Mutating a nanobody against a bacterial DUF3368 domain

The target was a bacterial DUF3368 domain-containing protein: MIVISNTGPLVALAKLDRMDLLNQLVPDGVFIPHIIQRELWAKSSFESAALEAALDGFIQVRSKPETVPVAVELATMYLDEGEKQVVRLAASLDEPLFVLLDDNAGRKAAQKLDLAITGTAGLLVSAKKQGLIPAVIPLLEALRTHGYWLSDELVEHVRRLVKE

The starting design was a nanobody of 118 residues: QVQLVESGGGLVQPGGSLRLSCVDSRSNISKYVLNWYRQAPGKERELVAALQLLGRANYADSVKGRFTISRDNAKNTVYLQMRDLKPEDTAVYYCNLIPDGFITPTPWGQGTQVTVSS

All structures and binding effects described here were predicted by computer rather than measured at the bench. Residues are numbered sequentially along each chain, not by an antibody scheme, and every mutation is in the binder.

The starting binder's CDR2 lay along the target loops around Asp114 and Pro96, hydrogen bonding to Asp114 through its backbone. From its framework, Leu47 touched target Met1 and Pro96, and Lys64 formed a salt bridge with target Asp94. Its CDR3 stretched from Phe98, on a target strand, to the helix carrying Gly122 and Ser126. Each new design was made from the best design so far and compared with it.

1. Applied to this binder, p.Phe102Leu was predicted to benefit binding. In CDR3, Phe102 had rested against target Gly122 and Leu161. Leucine kept Gly122 but exchanged Leu161 for Val125 and Lys129, further along the same helix. A branched aliphatic side chain probably fitted that surface better than a flat ring. The mutation was carried forward.

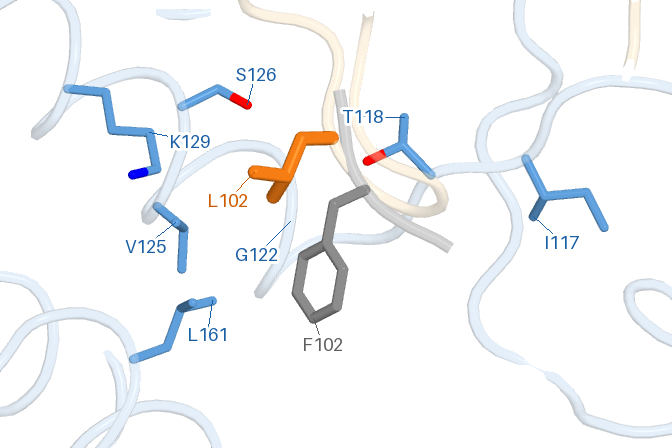
The p.Phe102Leu site near target Gly122, Val125, Lys129 and Leu161, with the old side chain gray, the new one orange and target residues blue. These views use one predicted model apiece and draw its polar contacts as dashes; only those that persist from model to model count as bonds in the text.

2. With p.Gly101Tyr, predicted binding went down sharply. Gly101, in CDR3, had made a backbone hydrogen bond to target Thr118, whereas the tyrosine variant could not be placed reliably on the target. Glycine allows close approach and unusual backbone angles, and a bulky ring may have denied the loop either. Glycine stayed.

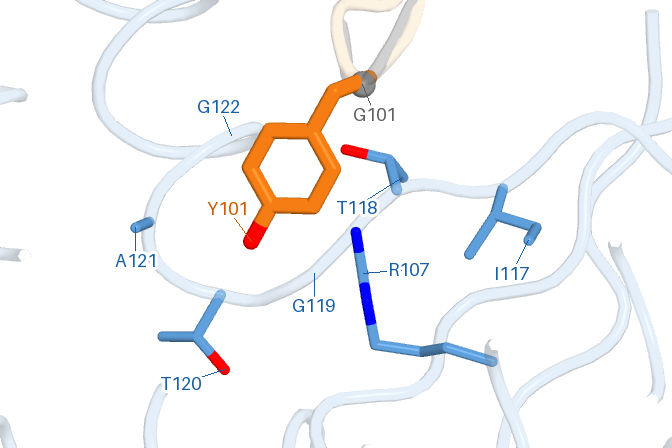
The p.Gly101Tyr site with target Arg107 and the stretch from Ile117 to Gly122.

3. Once p.Leu54Val and p.Gly101Ser were introduced together, the modelled interaction weakened greatly. Leu54, in CDR2, had leaned on target Asp114 and bonded to it through the backbone, while Gly101 had bonded to target Thr118. No dependable pose emerged for the variant. Both mutations altered backbone preferences at hydrogen-bonding positions, so neither could be blamed individually, and both were dropped.

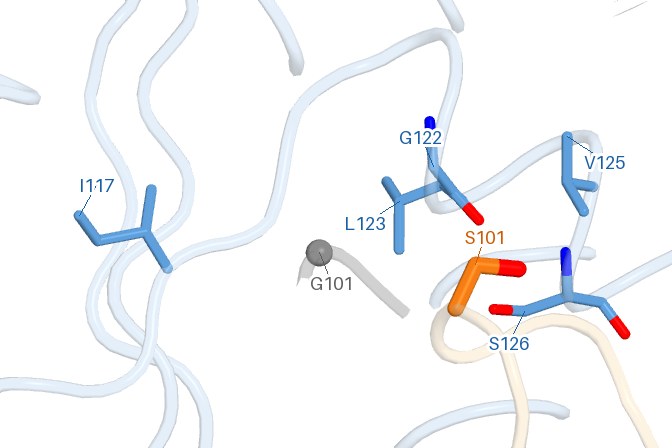
The p.Gly101Ser site, with the variant laid onto the earlier design's pose, near target Ile117, Gly122 and Ser126.

4. Edited by p.Val33Leu, the binder was expected to bind more strongly. Val33, in CDR1, had only grazed target Ala116. The longer leucine settled against both Ala116 and Phe98, and covering this nonpolar patch apparently outweighed the loss of a hydrogen bond from binder Arg56 to the backbone of target Leu93. This became the best design so far.

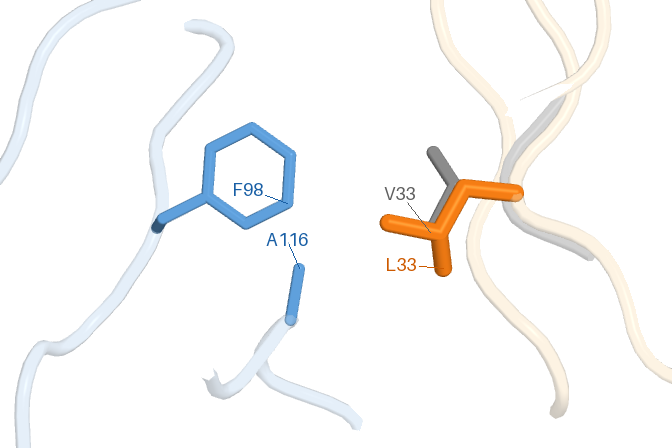
The p.Val33Leu site with target Phe98 and Ala116.

5. The mutation p.Thr104Val left the predicted interaction about as it was. Thr104, in CDR3, had hydrogen bonded to target Gln130 and the Ser126 backbone, and lay against both residues and Lys129. Valine, similar in shape but lacking the hydroxyl, touched the same residues without those bonds. They may have been worth little, since water competes for such partners. Threonine was retained.

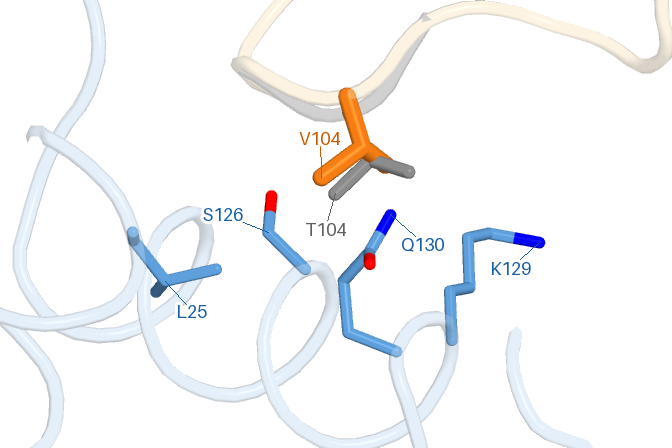
The p.Thr104Val site with target Ser126, Lys129 and Gln130.

6. Computed binding strength for the p.Leu54Tyr variant seemed level with that of the best design so far. Like leucine, tyrosine lay against target Asp114 and kept the backbone hydrogen bond to it. The ring found no new partner, suggesting room for bulk here but no reward for it. Leucine remained.

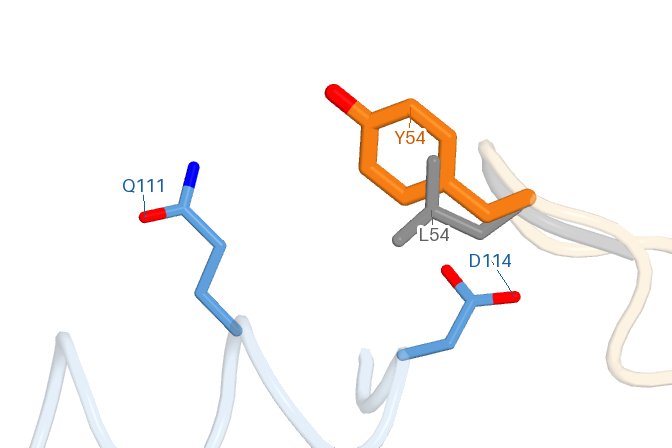
The p.Leu54Tyr site with target Gln111 and Asp114.

7. Applied next, p.Ile103Trp was predicted to be highly detrimental to binding. Ile103, in CDR3, had nestled among target Leu25, Phe98, Thr118 and Leu123, with its backbone bonded to Ser126. With tryptophan, the binder's position became uncertain. The large, rigid indole was probably too much for this mostly hydrophobic pocket, and it was discarded.

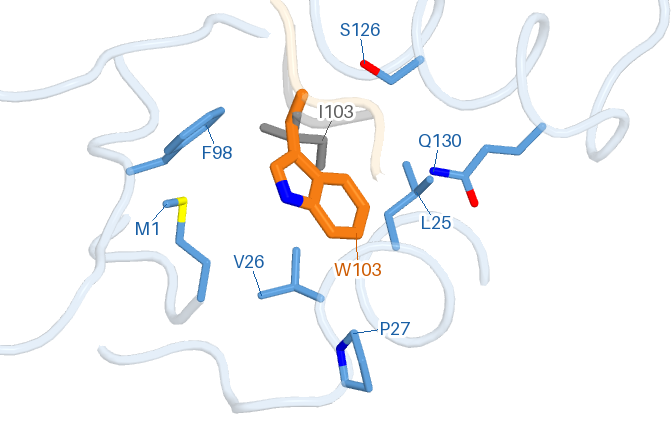
The p.Ile103Trp site with target Leu25, Val26, Phe98 and Ser126.

8. With p.Asn58Arg, predicted binding went down. Asn58, in CDR2, had hydrogen bonded to target Asp94 and touched Glu95 and Pro96. Arginine bonded instead to the backbone of target Leu93 and Glu95 and reached Leu97, while binder Arg56 lost contact with target Leu115. A positive charge might seem suited to this acidic loop, but no salt bridge formed, and the long side chain may have disturbed its neighbor. It was not kept.

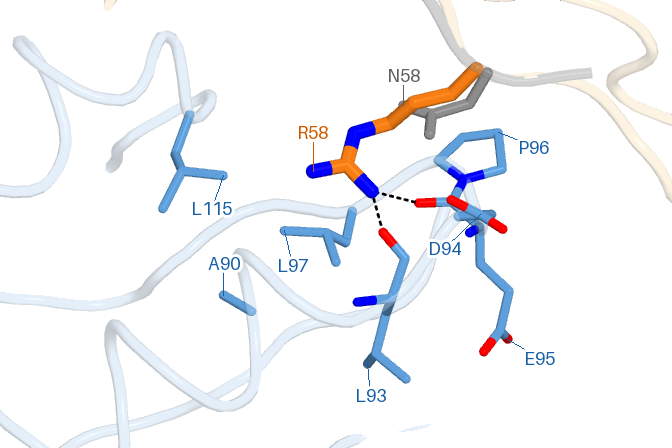
The p.Asn58Arg site with the target loop from Leu93 to Pro96, plus Leu97 and Leu115.

9. Once p.Asn58Asp was introduced, the modelled interaction weakened. Aspartate touched target Asp94, Glu95 and Pro96 but lost asparagine's hydrogen bond to Asp94. Binder Gln52 left target Asp114, and binder Arg56 switched its bond from the backbone of target Ala91 to that of Leu93. Replacing a hydrogen bond donor with a negative charge beside acidic residues was a likely cause. Asparagine stayed.

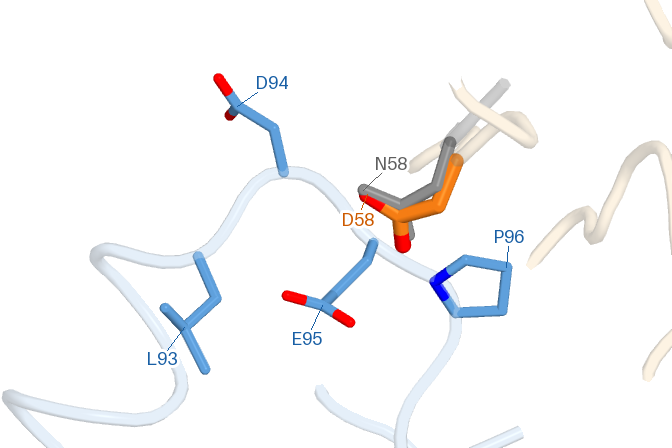
The p.Asn58Asp site with target Leu93, Asp94, Glu95 and Pro96.

10. Edited by p.Ala50Phe, the binder was expected to hold the target more tightly. Ala50, in CDR2, had reached only target Pro96. Phenylalanine spanned Met1, Pro96, Phe98 and Ala116, adjoining the patch already covered by binder Leu33. The ring seemed to fill nonpolar space that alanine had left empty, and it was carried forward.

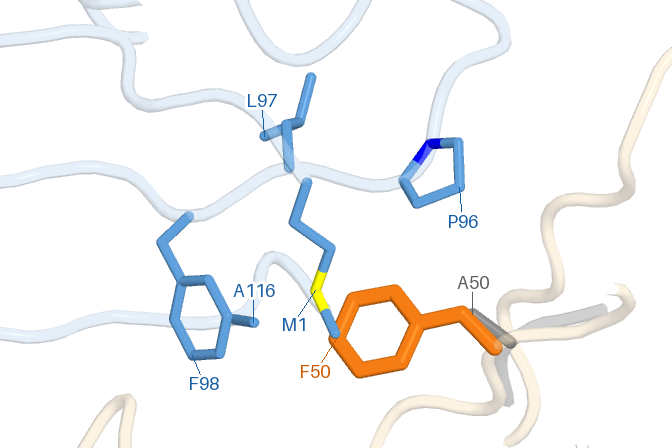
The p.Ala50Phe site with target Met1, Pro96, Phe98 and Ala116.

11. The mutation p.Leu54Asn greatly weakened the predicted interaction. Asparagine still touched target Asp114, with a hydrogen bond between their backbones, but the pose shifted. Binder Leu53 gained contact with target Asp114 and Ala116, and binder Asn58 bonded to the backbone of target Asp94. Meanwhile, binder Leu47 came off target Met1 and Pro96, and binder Phe50 off target Phe98. Since tyrosine had been tolerated, a larger, less polar side chain may have helped seat the loop. Leucine was retained.

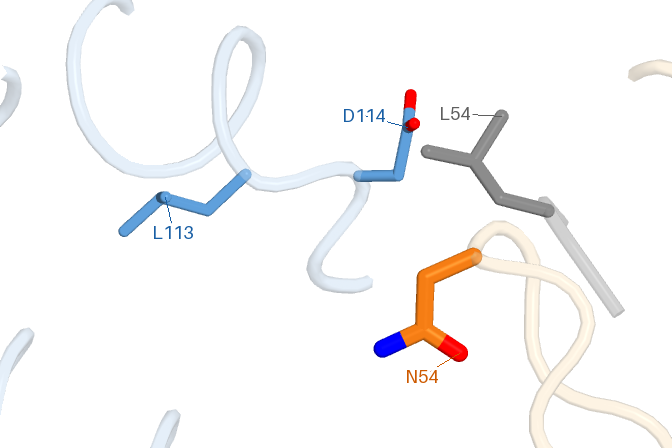
The p.Leu54Asn site, with the old binder laid onto the new pose, near target Leu113 and Asp114.

12. Computed binding strength for the p.Gly55Phe variant seemed far lower than for the best design so far. Phenylalanine kept this CDR2 glycine's backbone bond to target Asp114 and added contact with that residue. However, binder Phe50 slid from target Met1 and Phe98 toward Asp94 and Glu95, binder Leu47 also lost Met1, and binder Leu53 met target Ala116. The bulk probably displaced CDR2, pulling Phe50 from nonpolar partners toward acidic ones. Glycine remained.

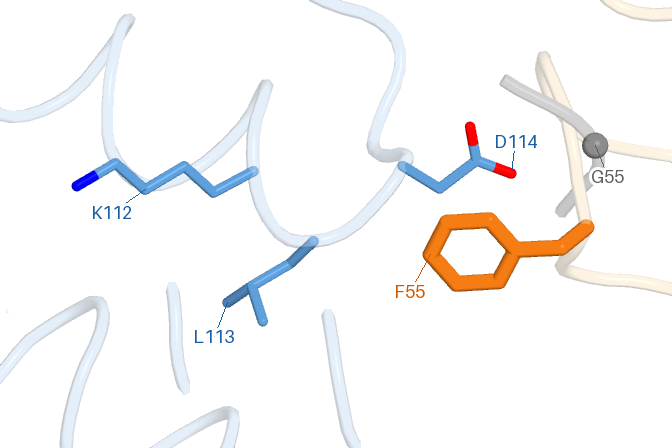
The p.Gly55Phe site with target Lys112, Leu113 and Asp114.

13. Applied to the best design so far, p.Gly101Glu was predicted to be detrimental to binding. Glutamate preserved the backbone bond to target Thr118 and added a salt bridge with target Arg107, while binder Gln52 gained contact with target Leu115. These contacts did not explain the decline. Taken with the tyrosine result, it suggested that the loop depended on glycine's small size or flexibility. The mutation was dropped.

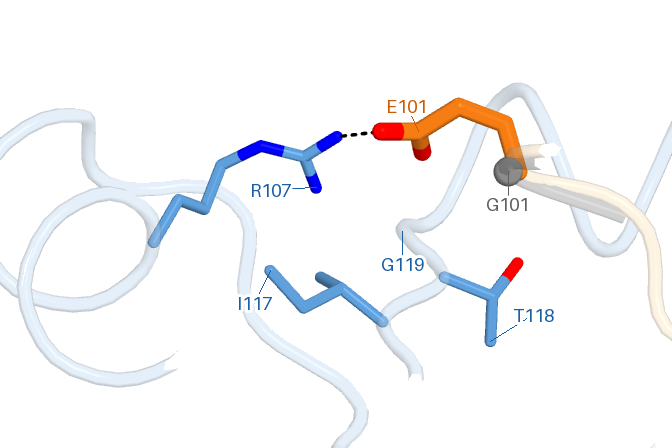
The p.Gly101Glu site with target Arg107, Ile117, Thr118 and Gly119.

14. With p.Leu102Thr, predicted binding went down. Of leucine's target partners, threonine kept Val125 but lost Gly122 and Lys129. Binder Thr104 gained a hydrogen bond to target Ser126 and lost its packing against Gln130, and binder Gln52 touched target Leu115. The shorter, more polar side chain probably covered too little of the helix, so leucine stayed.

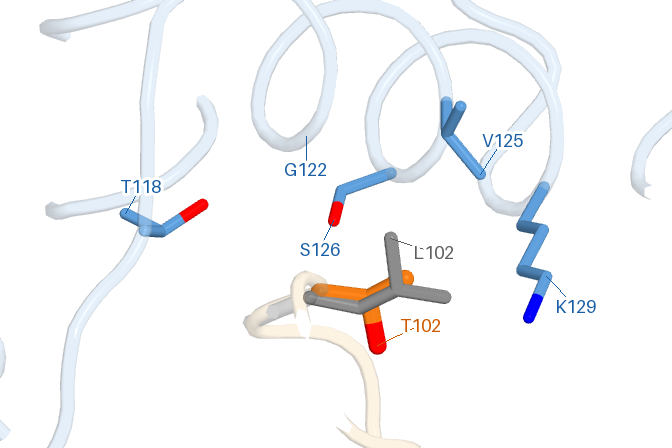
The p.Leu102Thr site with target Gly122, Val125 and Lys129.

15. Once p.Thr104Val and p.Thr106Gly were introduced together, the modelled interaction strengthened. Val104 again lay against target Ser126, Lys129 and Gln130 without threonine's hydrogen bonds. Position 106, also in CDR3, had no lasting target contact before or after, so the contacts left the gain unexplained. Glycine may have relaxed the loop, but it was never tried alone, and valine's neutral result had come before Phe50 was present. Both mutations were kept.

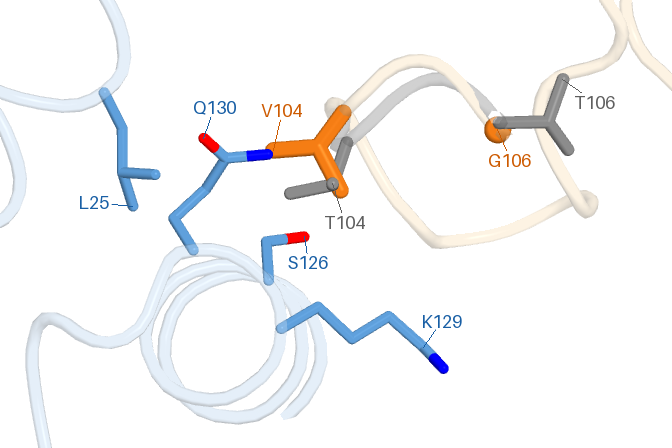
The p.Thr104Val and p.Thr106Gly design near target Leu25, Ser126, Lys129 and Gln130.

The best design overall carried p.Val33Leu, p.Ala50Phe, p.Phe102Leu, p.Thr104Val and p.Thr106Gly. It had a confidently modelled interface and was predicted to bind far better than the starting design.

Its sequence was: QVQLVESGGGLVQPGGSLRLSCVDSRSNISKYLLNWYRQAPGKERELVAFLQLLGRANYADSVKGRFTISRDNAKNTVYLQMRDLKPEDTAVYYCNLIPDGLIVPGPWGQGTQVTVSS

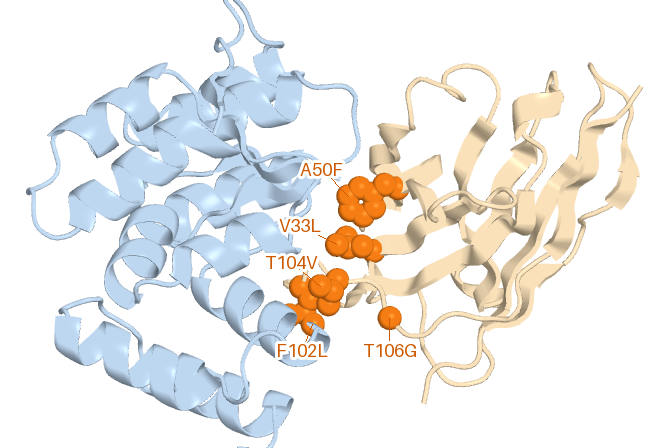
The whole final complex, with the target pale blue, the binder pale orange and side chains that differ from the start as orange spheres.

Against this target, the predictions favored well-fitted hydrophobic side chains. Binder Leu33 and Phe50, alongside Leu47, covered the target patch of Met1, Pro96, Phe98 and Ala116. Binder Leu102 suited the target helix from Gly122 to Lys129 better than a ring or a short polar residue, and Ile103 occupied the neighboring pocket. Valine at 104 was favored when paired with glycine at 106.

The predictions also favored preserving the binder's backbone hydrogen bonds to target Asp114 and Thr118, with glycine at 55 and 101 and a large, mostly nonpolar residue at 54. Neutral Asn58 was preferred beside the target's acidic loop, where binder Lys64 already supplied a salt bridge. They argued against replacing either glycine, enlarging 103 to tryptophan, putting asparagine at 54 or adding charge at 58, even when the change brought new contacts.